# Mutating a nanobody against an ArdC family protein

The starting design is a 125-residue nanobody modelled against a bacterial ArdC family protein.

Target sequence: NYSFRNTVLIAMQNPDASLVAGFYAWKNNFERNVMKGQKGIKIIAPSPYKIKQERQKIDPHTQKPVIGKDGKPVTEEKEVSIPAYKVVSVFDVSQTEG

Starting nanobody: EVQLVESGGGLVQPGGSLRLSCAASGVTSSGYIMGWFRQAPGKGREFVATHAIVGGSGRTNYADSVKGRFTISRDNAGNSVYLQMNSLRAEDTAVYYCLFASFFIDYYSGNNQYWGQGTQVTVSS

A model of the two together, with the target as the first chain:
Amino acid sequence: NYSFRNTVLIAMQNPDASLVAGFYAWKNNFERNVMKGQKGIKIIAPSPYKIKQERQKIDPHTQKPVIGKDGKPVTEEKEVSIPAYKVVSVFDVSQTEG
Amino acid sequence: EVQLVESGGGLVQPGGSLRLSCAASGVTSSGYIMGWFRQAPGKGREFVATHAIVGGSGRTNYADSVKGRFTISRDNAGNSVYLQMNSLRAEDTAVYYCLFASFFIDYYSGNNQYWGQGTQVTVSS
């Protein structure tokens, strides 16, 4: 559970935390800046990326490959999303100033 | 959709007291955080107080400027928050905004935070 895991990570790193957000969320949504020199709380955030794959085009009615006029299977380019994660820094309200 | 209704603001003399209330409605999951921010004209939003429920335990945090004078509290259901403001000073004059939020604000969007429309507190002799 992503939300639970990050809650545990935050509690282990700052047990007094009461409201936690990323650097840009503090600035953009709360009009506050993270104070200089503050140590970030490390959490895990999704960071998926996309790749392009060529696949045989399948007729949805027949469930068979679409064949072109030249007798060869028609292909199509599809984007596939690959799950990935990264470590990011977040900050408690006590680490910010307005 | 979460909606917040604030009440209790007004005009008060220095040294006086006010109690702000905020009720949340439209809640489909438990709010982990309720709290108060304030904004005086020409300034950014200033943190005042939070009440967070993490792991079944309540915790509070206060800005240094209000510590010892303001007390945040929450009802048993956690859908209402109160701010008892004592020993009010001119610098406490601001619009006070109620906050309802997840303990952890969405990293990418900054969503999962909801604000009331604000209630004016004016401390003047």

Residues are numbered sequentially along each chain, not by an antibody scheme. The nanobody's CDR3 loop runs along the target, with F103 and I105 hydrogen-bonding backbone to backbone with target V20. CDR1 and CDR2 meet the target loop around S18, while framework residues F37 and W115 rest against target F30.

Nothing here has been measured: every structure and outcome is a computer prediction. Each step mutates the parent sequence, the best design so far, and is compared with it.

## Step 1: S109G+Q113K

Q: In CDR3, S109 grazes target N29 and Q113 rests on target F30. What happens with glycine and lysine?

A: The pair scores below the parent sequence. No reliable pose emerges, so contacts cannot explain the drop.

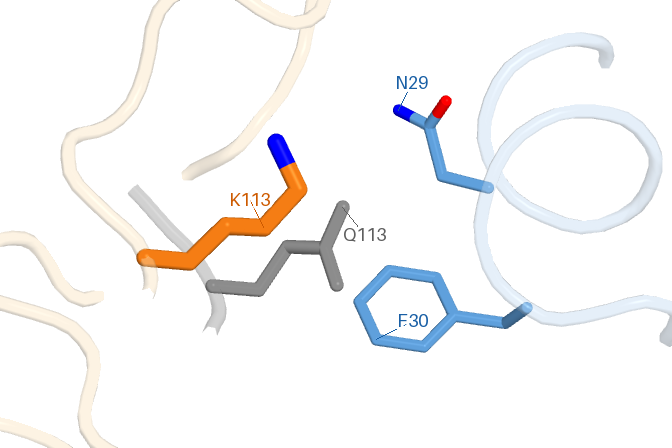
Q113K near target N29 and F30, with the old side chain gray, the new one orange and target residues blue. Throughout, dashed lines are the polar contacts of just the one model drawn; the text counts only contacts that most of the models share.

## Step 2: I33R+A52L

Q: I33 in CDR1 lies against target S18 and L19, and A52 in CDR2 against S18. How do larger side chains fare?

A: They are predicted to be severely damaging. The model cannot place the nanobody confidently; crowding against the target loop is one possibility.

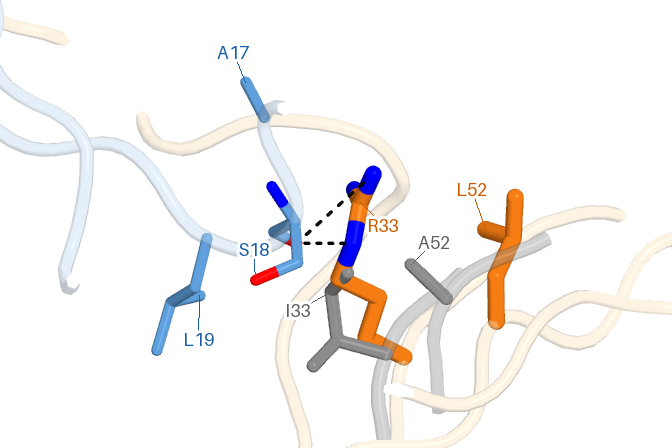
I33R+A52L beside target A17, S18 and L19.

## Step 3: R59D+S102T

Q: R59 in CDR2 hydrogen-bonds to the backbone of target P15 and A17, while S102 in CDR3 skims target L19. What do aspartate and threonine do?

A: The variant scores far below the parent sequence and has no dependable pose. Aspartate cannot donate hydrogen bonds to backbone carbonyls as arginine can, which may contribute.

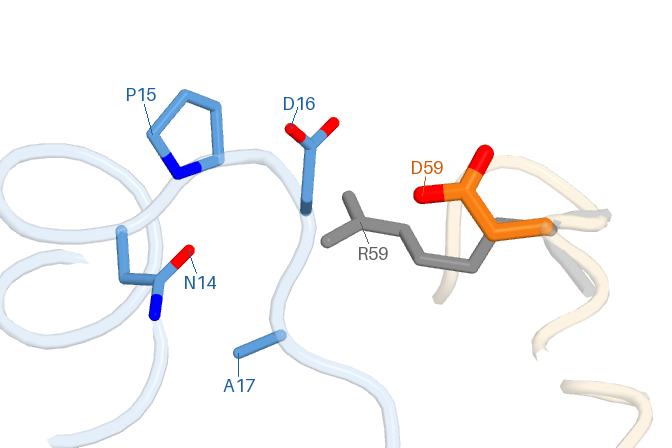
R59D, overlaid on the earlier design's pose, near target N14, P15, D16 and A17.

## Step 4: Y107N+Q113T

Q: Y107 in CDR3 covers target G22, V88 and V90, and Q113 contacts target F30. What if both shrink?

A: By the model, this variant is less likely to bind. Its placement is uncertain, but asparagine would offer that nonpolar patch much less surface than tyrosine.

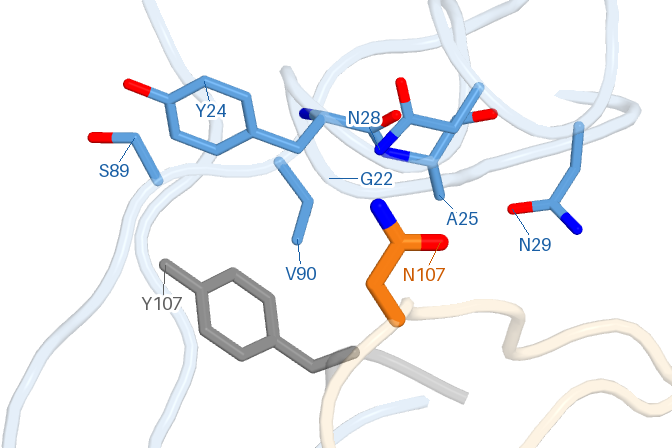
Y107N, overlaid on the earlier design's pose, with target G22, Y24, A25, N28, N29, S89 and V90.

## Step 5: R59T+S102T

Q: What if R59, which bonds to the target backbone, and S102, at the edge of target L19, both become threonine?

A: This is predicted to be damaging, though less so than step 3, and again yields no trustworthy pose. Threonine probably lacks arginine's reach but avoids putting a negative charge near target D16. Both steps include S102T, so it may share the blame.

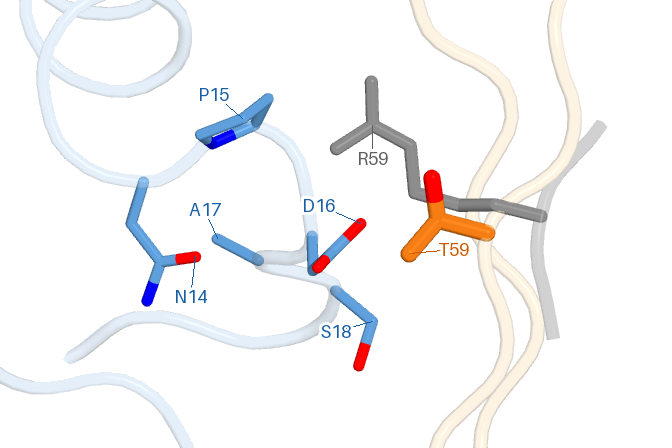
R59T alongside target N14, P15, D16, A17 and S18.

## Step 6: G55F+S109G

Q: G55 in CDR2 has no consistent target contact, and S109 only brushes target N29. What comes of phenylalanine and glycine?

A: The pair is predicted to be advantageous and becomes the parent sequence. F55 settles onto target helix residues F4, T7, V8 and A11, while G109 barely meets target A25 and N29. Elsewhere, I33 loses target S18, and Y107 replaces Y108 against target A45. Burying the helix surface is a plausible benefit, although neither mutation is tested alone.

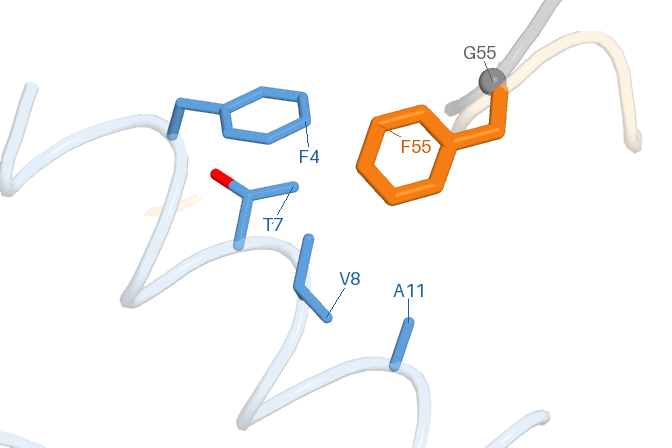
G55F with target F4, T7, V8 and A11.

## Step 7: Q113L

Q: Q113 now makes only glancing contact with target N29. How does leucine compare?

A: It scores below the parent sequence. L113 lies against target N29 and F30, and I33 regains target S18, but F104 loses target N6 and Y107 loses target A45. These mixed changes offer no clear explanation.

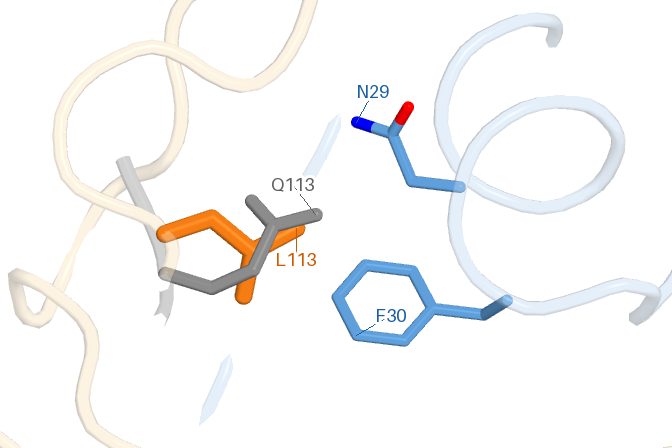
Q113L next to target N29 and F30.

## Step 8: I33T

Q: I33 leans on target L19. What does the smaller, polar threonine do?

A: The mutant is predicted to bind more tightly and is carried forward. T33 keeps the L19 contact and adds a hydrogen bond to the backbone of target S18. Threonine probably suits this spot because it combines a methyl group for packing with a hydroxyl for bonding.

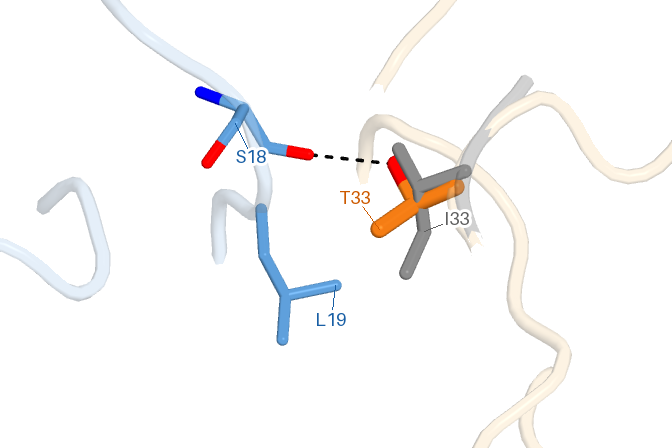
I33T with target S18 and L19.

## Step 9: A52E+F103V

Q: A52 touches target S18. F103 nestles among target T7, I10, A17, S18 and V20. What about glutamate and valine?

A: The model finds this variant far less likely to bind and gives no convincing pose. Valine could leave the ring's space unfilled, and glutamate could crowd the target loop.

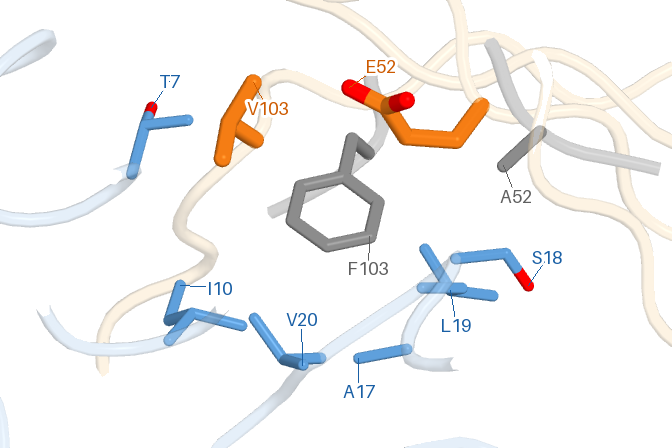
A52E+F103V amid target T7, I10, A17, S18, L19 and V20.

## Step 10: T50I+Y108F

Q: T50 in CDR2 hydrogen-bonds to target S18 and touches L19, while Y108 in CDR3 lies on target P46 and bonds to its backbone. What if both lose their hydroxyls?

A: The result scores far below the parent sequence. I50 contacts S18 and L19 without a hydrogen bond, and F108 hardly reaches P46. Y107 also loses target G22 and V90, and framework N61 loses its bond to the backbone of target D16. One or both hydroxyls may help hold the interface in position.

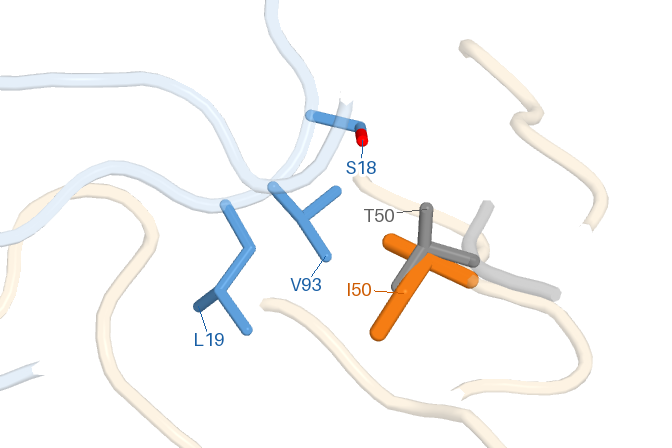
T50I near target S18, L19 and V93.

## Step 11: Q113T

Q: In the current parent sequence, Q113 hydrogen-bonds to target N29 and rests on N29 and F30. What does threonine alone change?

A: It is predicted to be tolerated, scoring about the same, and is not kept. T113 just grazes F30, L99 and I105 lose that target residue, and R59 gains target A11. The N29 bond appears dispensable.

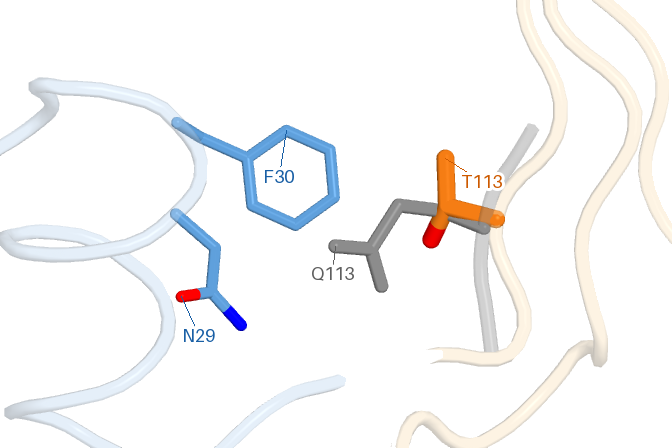
Q113T beside target N29 and F30.

## Step 12: V54K

Q: V54 in CDR2 only skims target T7. How does lysine fare?

A: Binding is predicted to be weaker. K54 finds no lasting contact. R59 gains a salt bridge to target D16 but loses its packing on target P15 and its bond to target A17, while N61 loses its bond to D16. The cost may be indirect, through disturbed neighbours.

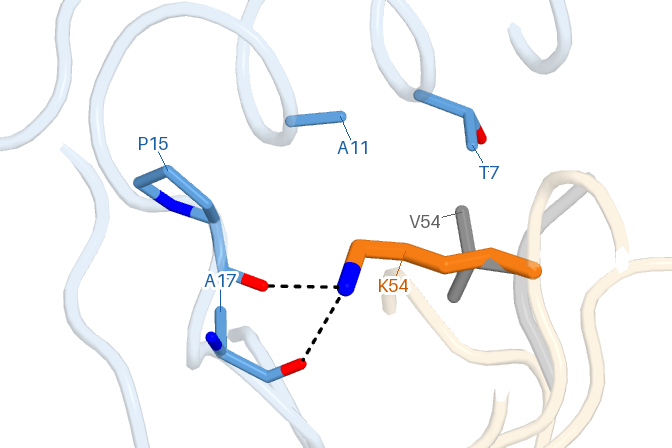
V54K with target T7, A11, P15 and A17.

## Step 13: Q113L

Q: With T33 in place, Q113 bonds to target N29 and touches F30. What does leucine do in this setting?

A: It scores level with the parent sequence, which stays. L113 packs against both residues without the hydrogen bond, and Y107 loses target V90. The contrast with step 7 suggests that a mutation's effect depends on its background.

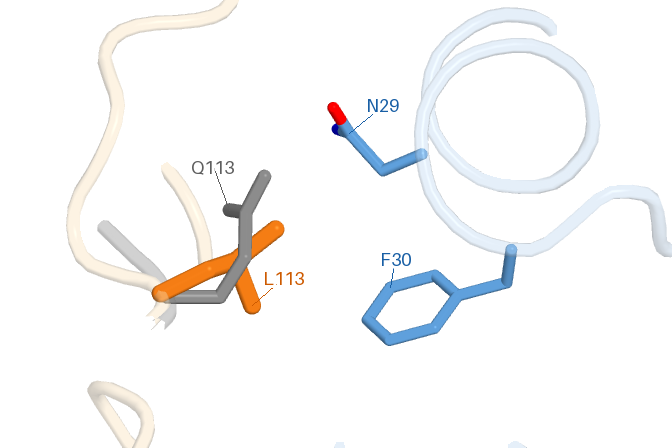
Q113L against target N29 and F30.

## Step 14: F103Q+Y107N

Q: F103 sits between the target helix and loop, touching I10 and V20 among others, while Y107 covers target G22, A45, V88 and V90. Can amides replace these rings?

A: The pair is predicted to bind much more weakly. Q103 keeps the backbone pairing with V20 and bonds to the backbone of target A17, but loses the packing. N107 merely brushes target Y24 and A25, Y108 leaves target P46, and R59 loses its A17 bond. A new hydrogen bond probably cannot repay so much lost nonpolar contact.

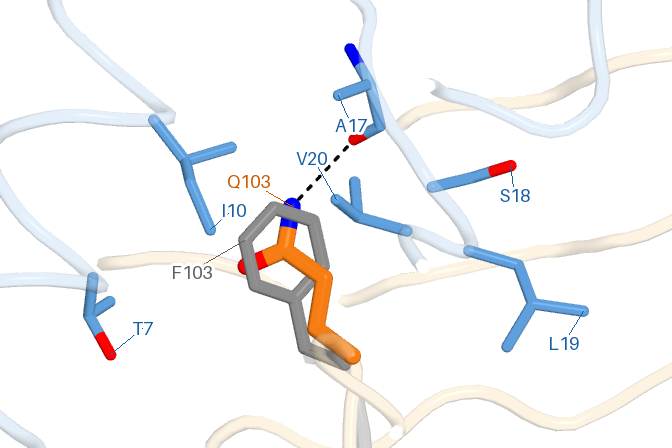
F103Q among target T7, I10, A17, S18, L19 and V20.

## Step 15: A52V+V54A

Q: A52 abuts target S18, and V54 lightly touches target T7. What if they swap side chains?

A: The swap is predicted to be highly damaging. V52 still meets S18, A54 has no stable contact, F55 loses target V8, and N61 loses target V93. Extra bulk at 52 may shift CDR2, though V54A could also matter.

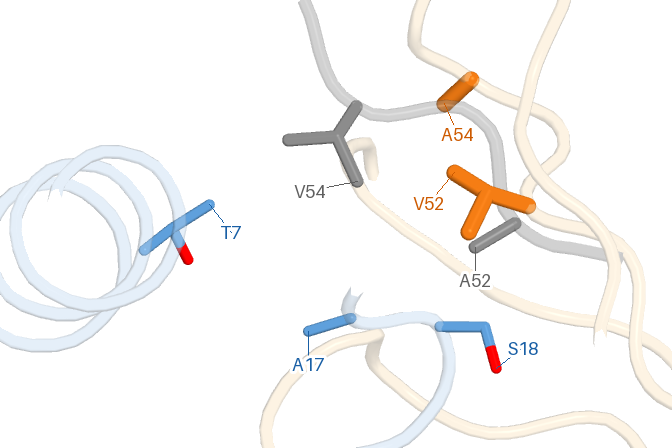
A52V+V54A near target T7, A17 and S18.

## Step 16: T50D

Q: T50 bonds to target S18 and packs against L19. What does aspartate do here?

A: The model rates it as tolerated, with no real change, so T50 stays. D50 keeps the S18 bond but loses L19, and F37 gains target R32. Alongside step 10, this suggests that the hydrogen bond matters more than the packing.

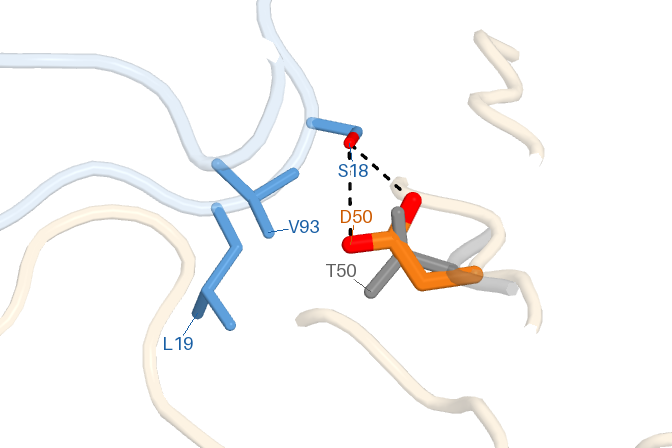
T50D with target S18, L19 and V93.

## Step 17: A52N

Q: A52 presents its methyl group to target S18. How does asparagine compare?

A: It scores far below the parent sequence. N52 retains that contact and bonds to the backbone of target A17 and S18, but R59 loses its own A17 bond. Every larger residue tried at 52 accompanies a large drop, and here it is the only mutation, so space is probably tight.

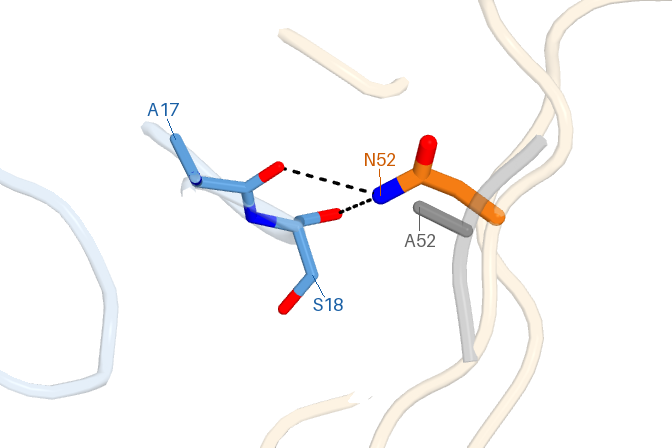
A52N beside target A17 and S18.

## Step 18: S102R+F104L

Q: S102 grazes target L19, while F104 in CDR3 contacts target Y2, N6, I10, V20, I43 and V90. What do arginine and leucine bring?

A: The variant is more likely to bind, by the model, and becomes the parent sequence. R102 still barely meets L19. L104 keeps N6, I10, V20 and I43 but gives up Y2 and V90. The contacts do not explain the gain, and neither mutation can be credited alone.

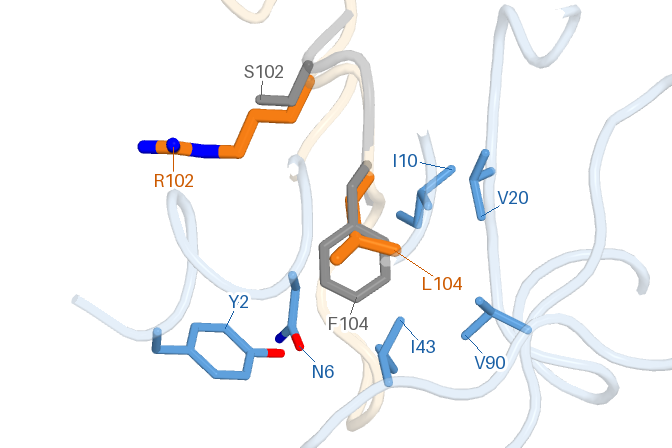
S102R+F104L with target Y2, N6, I10, V20, I43 and V90.

## The resulting design

The best design carries I33T+G55F+S102R+F104L+S109G. It scores far above the starting nanobody, and its predicted interface is confident.

Final nanobody: EVQLVESGGGLVQPGGSLRLSCAASGVTSSGYTMGWFRQAPGKGREFVATHAIVFGSGRTNYADSVKGRFTISRDNAGNSVYLQMNSLRAEDTAVYYCLFARFLIDYYGGNNQYWGQGTQVTVSS

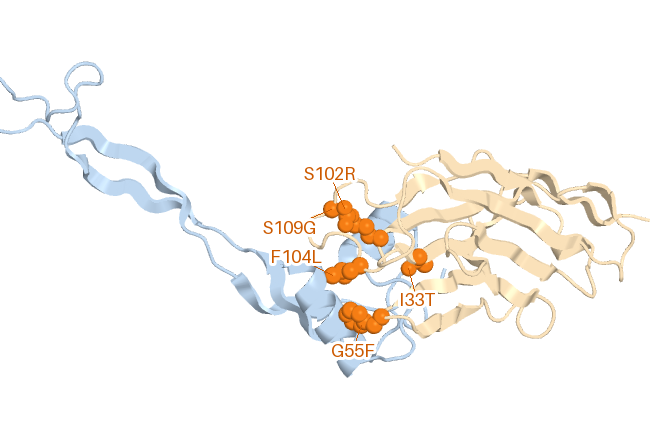
The final complex, with the target pale blue, the nanobody pale orange and side chains that differ from the start as orange spheres.

## What this target wants from a binder

The predictions favor a CDR3 that pairs with the backbone of target V20 and surrounds it with nonpolar side chains: phenylalanine at 103, leucine or phenylalanine at 104, and isoleucine at 105. Tyrosines at 107 and 108 cover the target strands. The best design also sets F55 against the target helix, with F37, L99 and W115 around target F30.

Along the target loop from P15 to L19, the model prefers well-placed hydrogen bonds: threonine at 33, threonine or aspartate at 50, and arginine at 59. Position 113 accepts some variation, but no replacement improves on glutamine.

The predictions argue most directly against enlarging A52 or putting lysine at 54. With less certainty, since the mutations come in pairs, they also disfavor shortening R59, replacing the rings at 103 and 107, and removing the hydrogen-bonding groups at 50 and 108.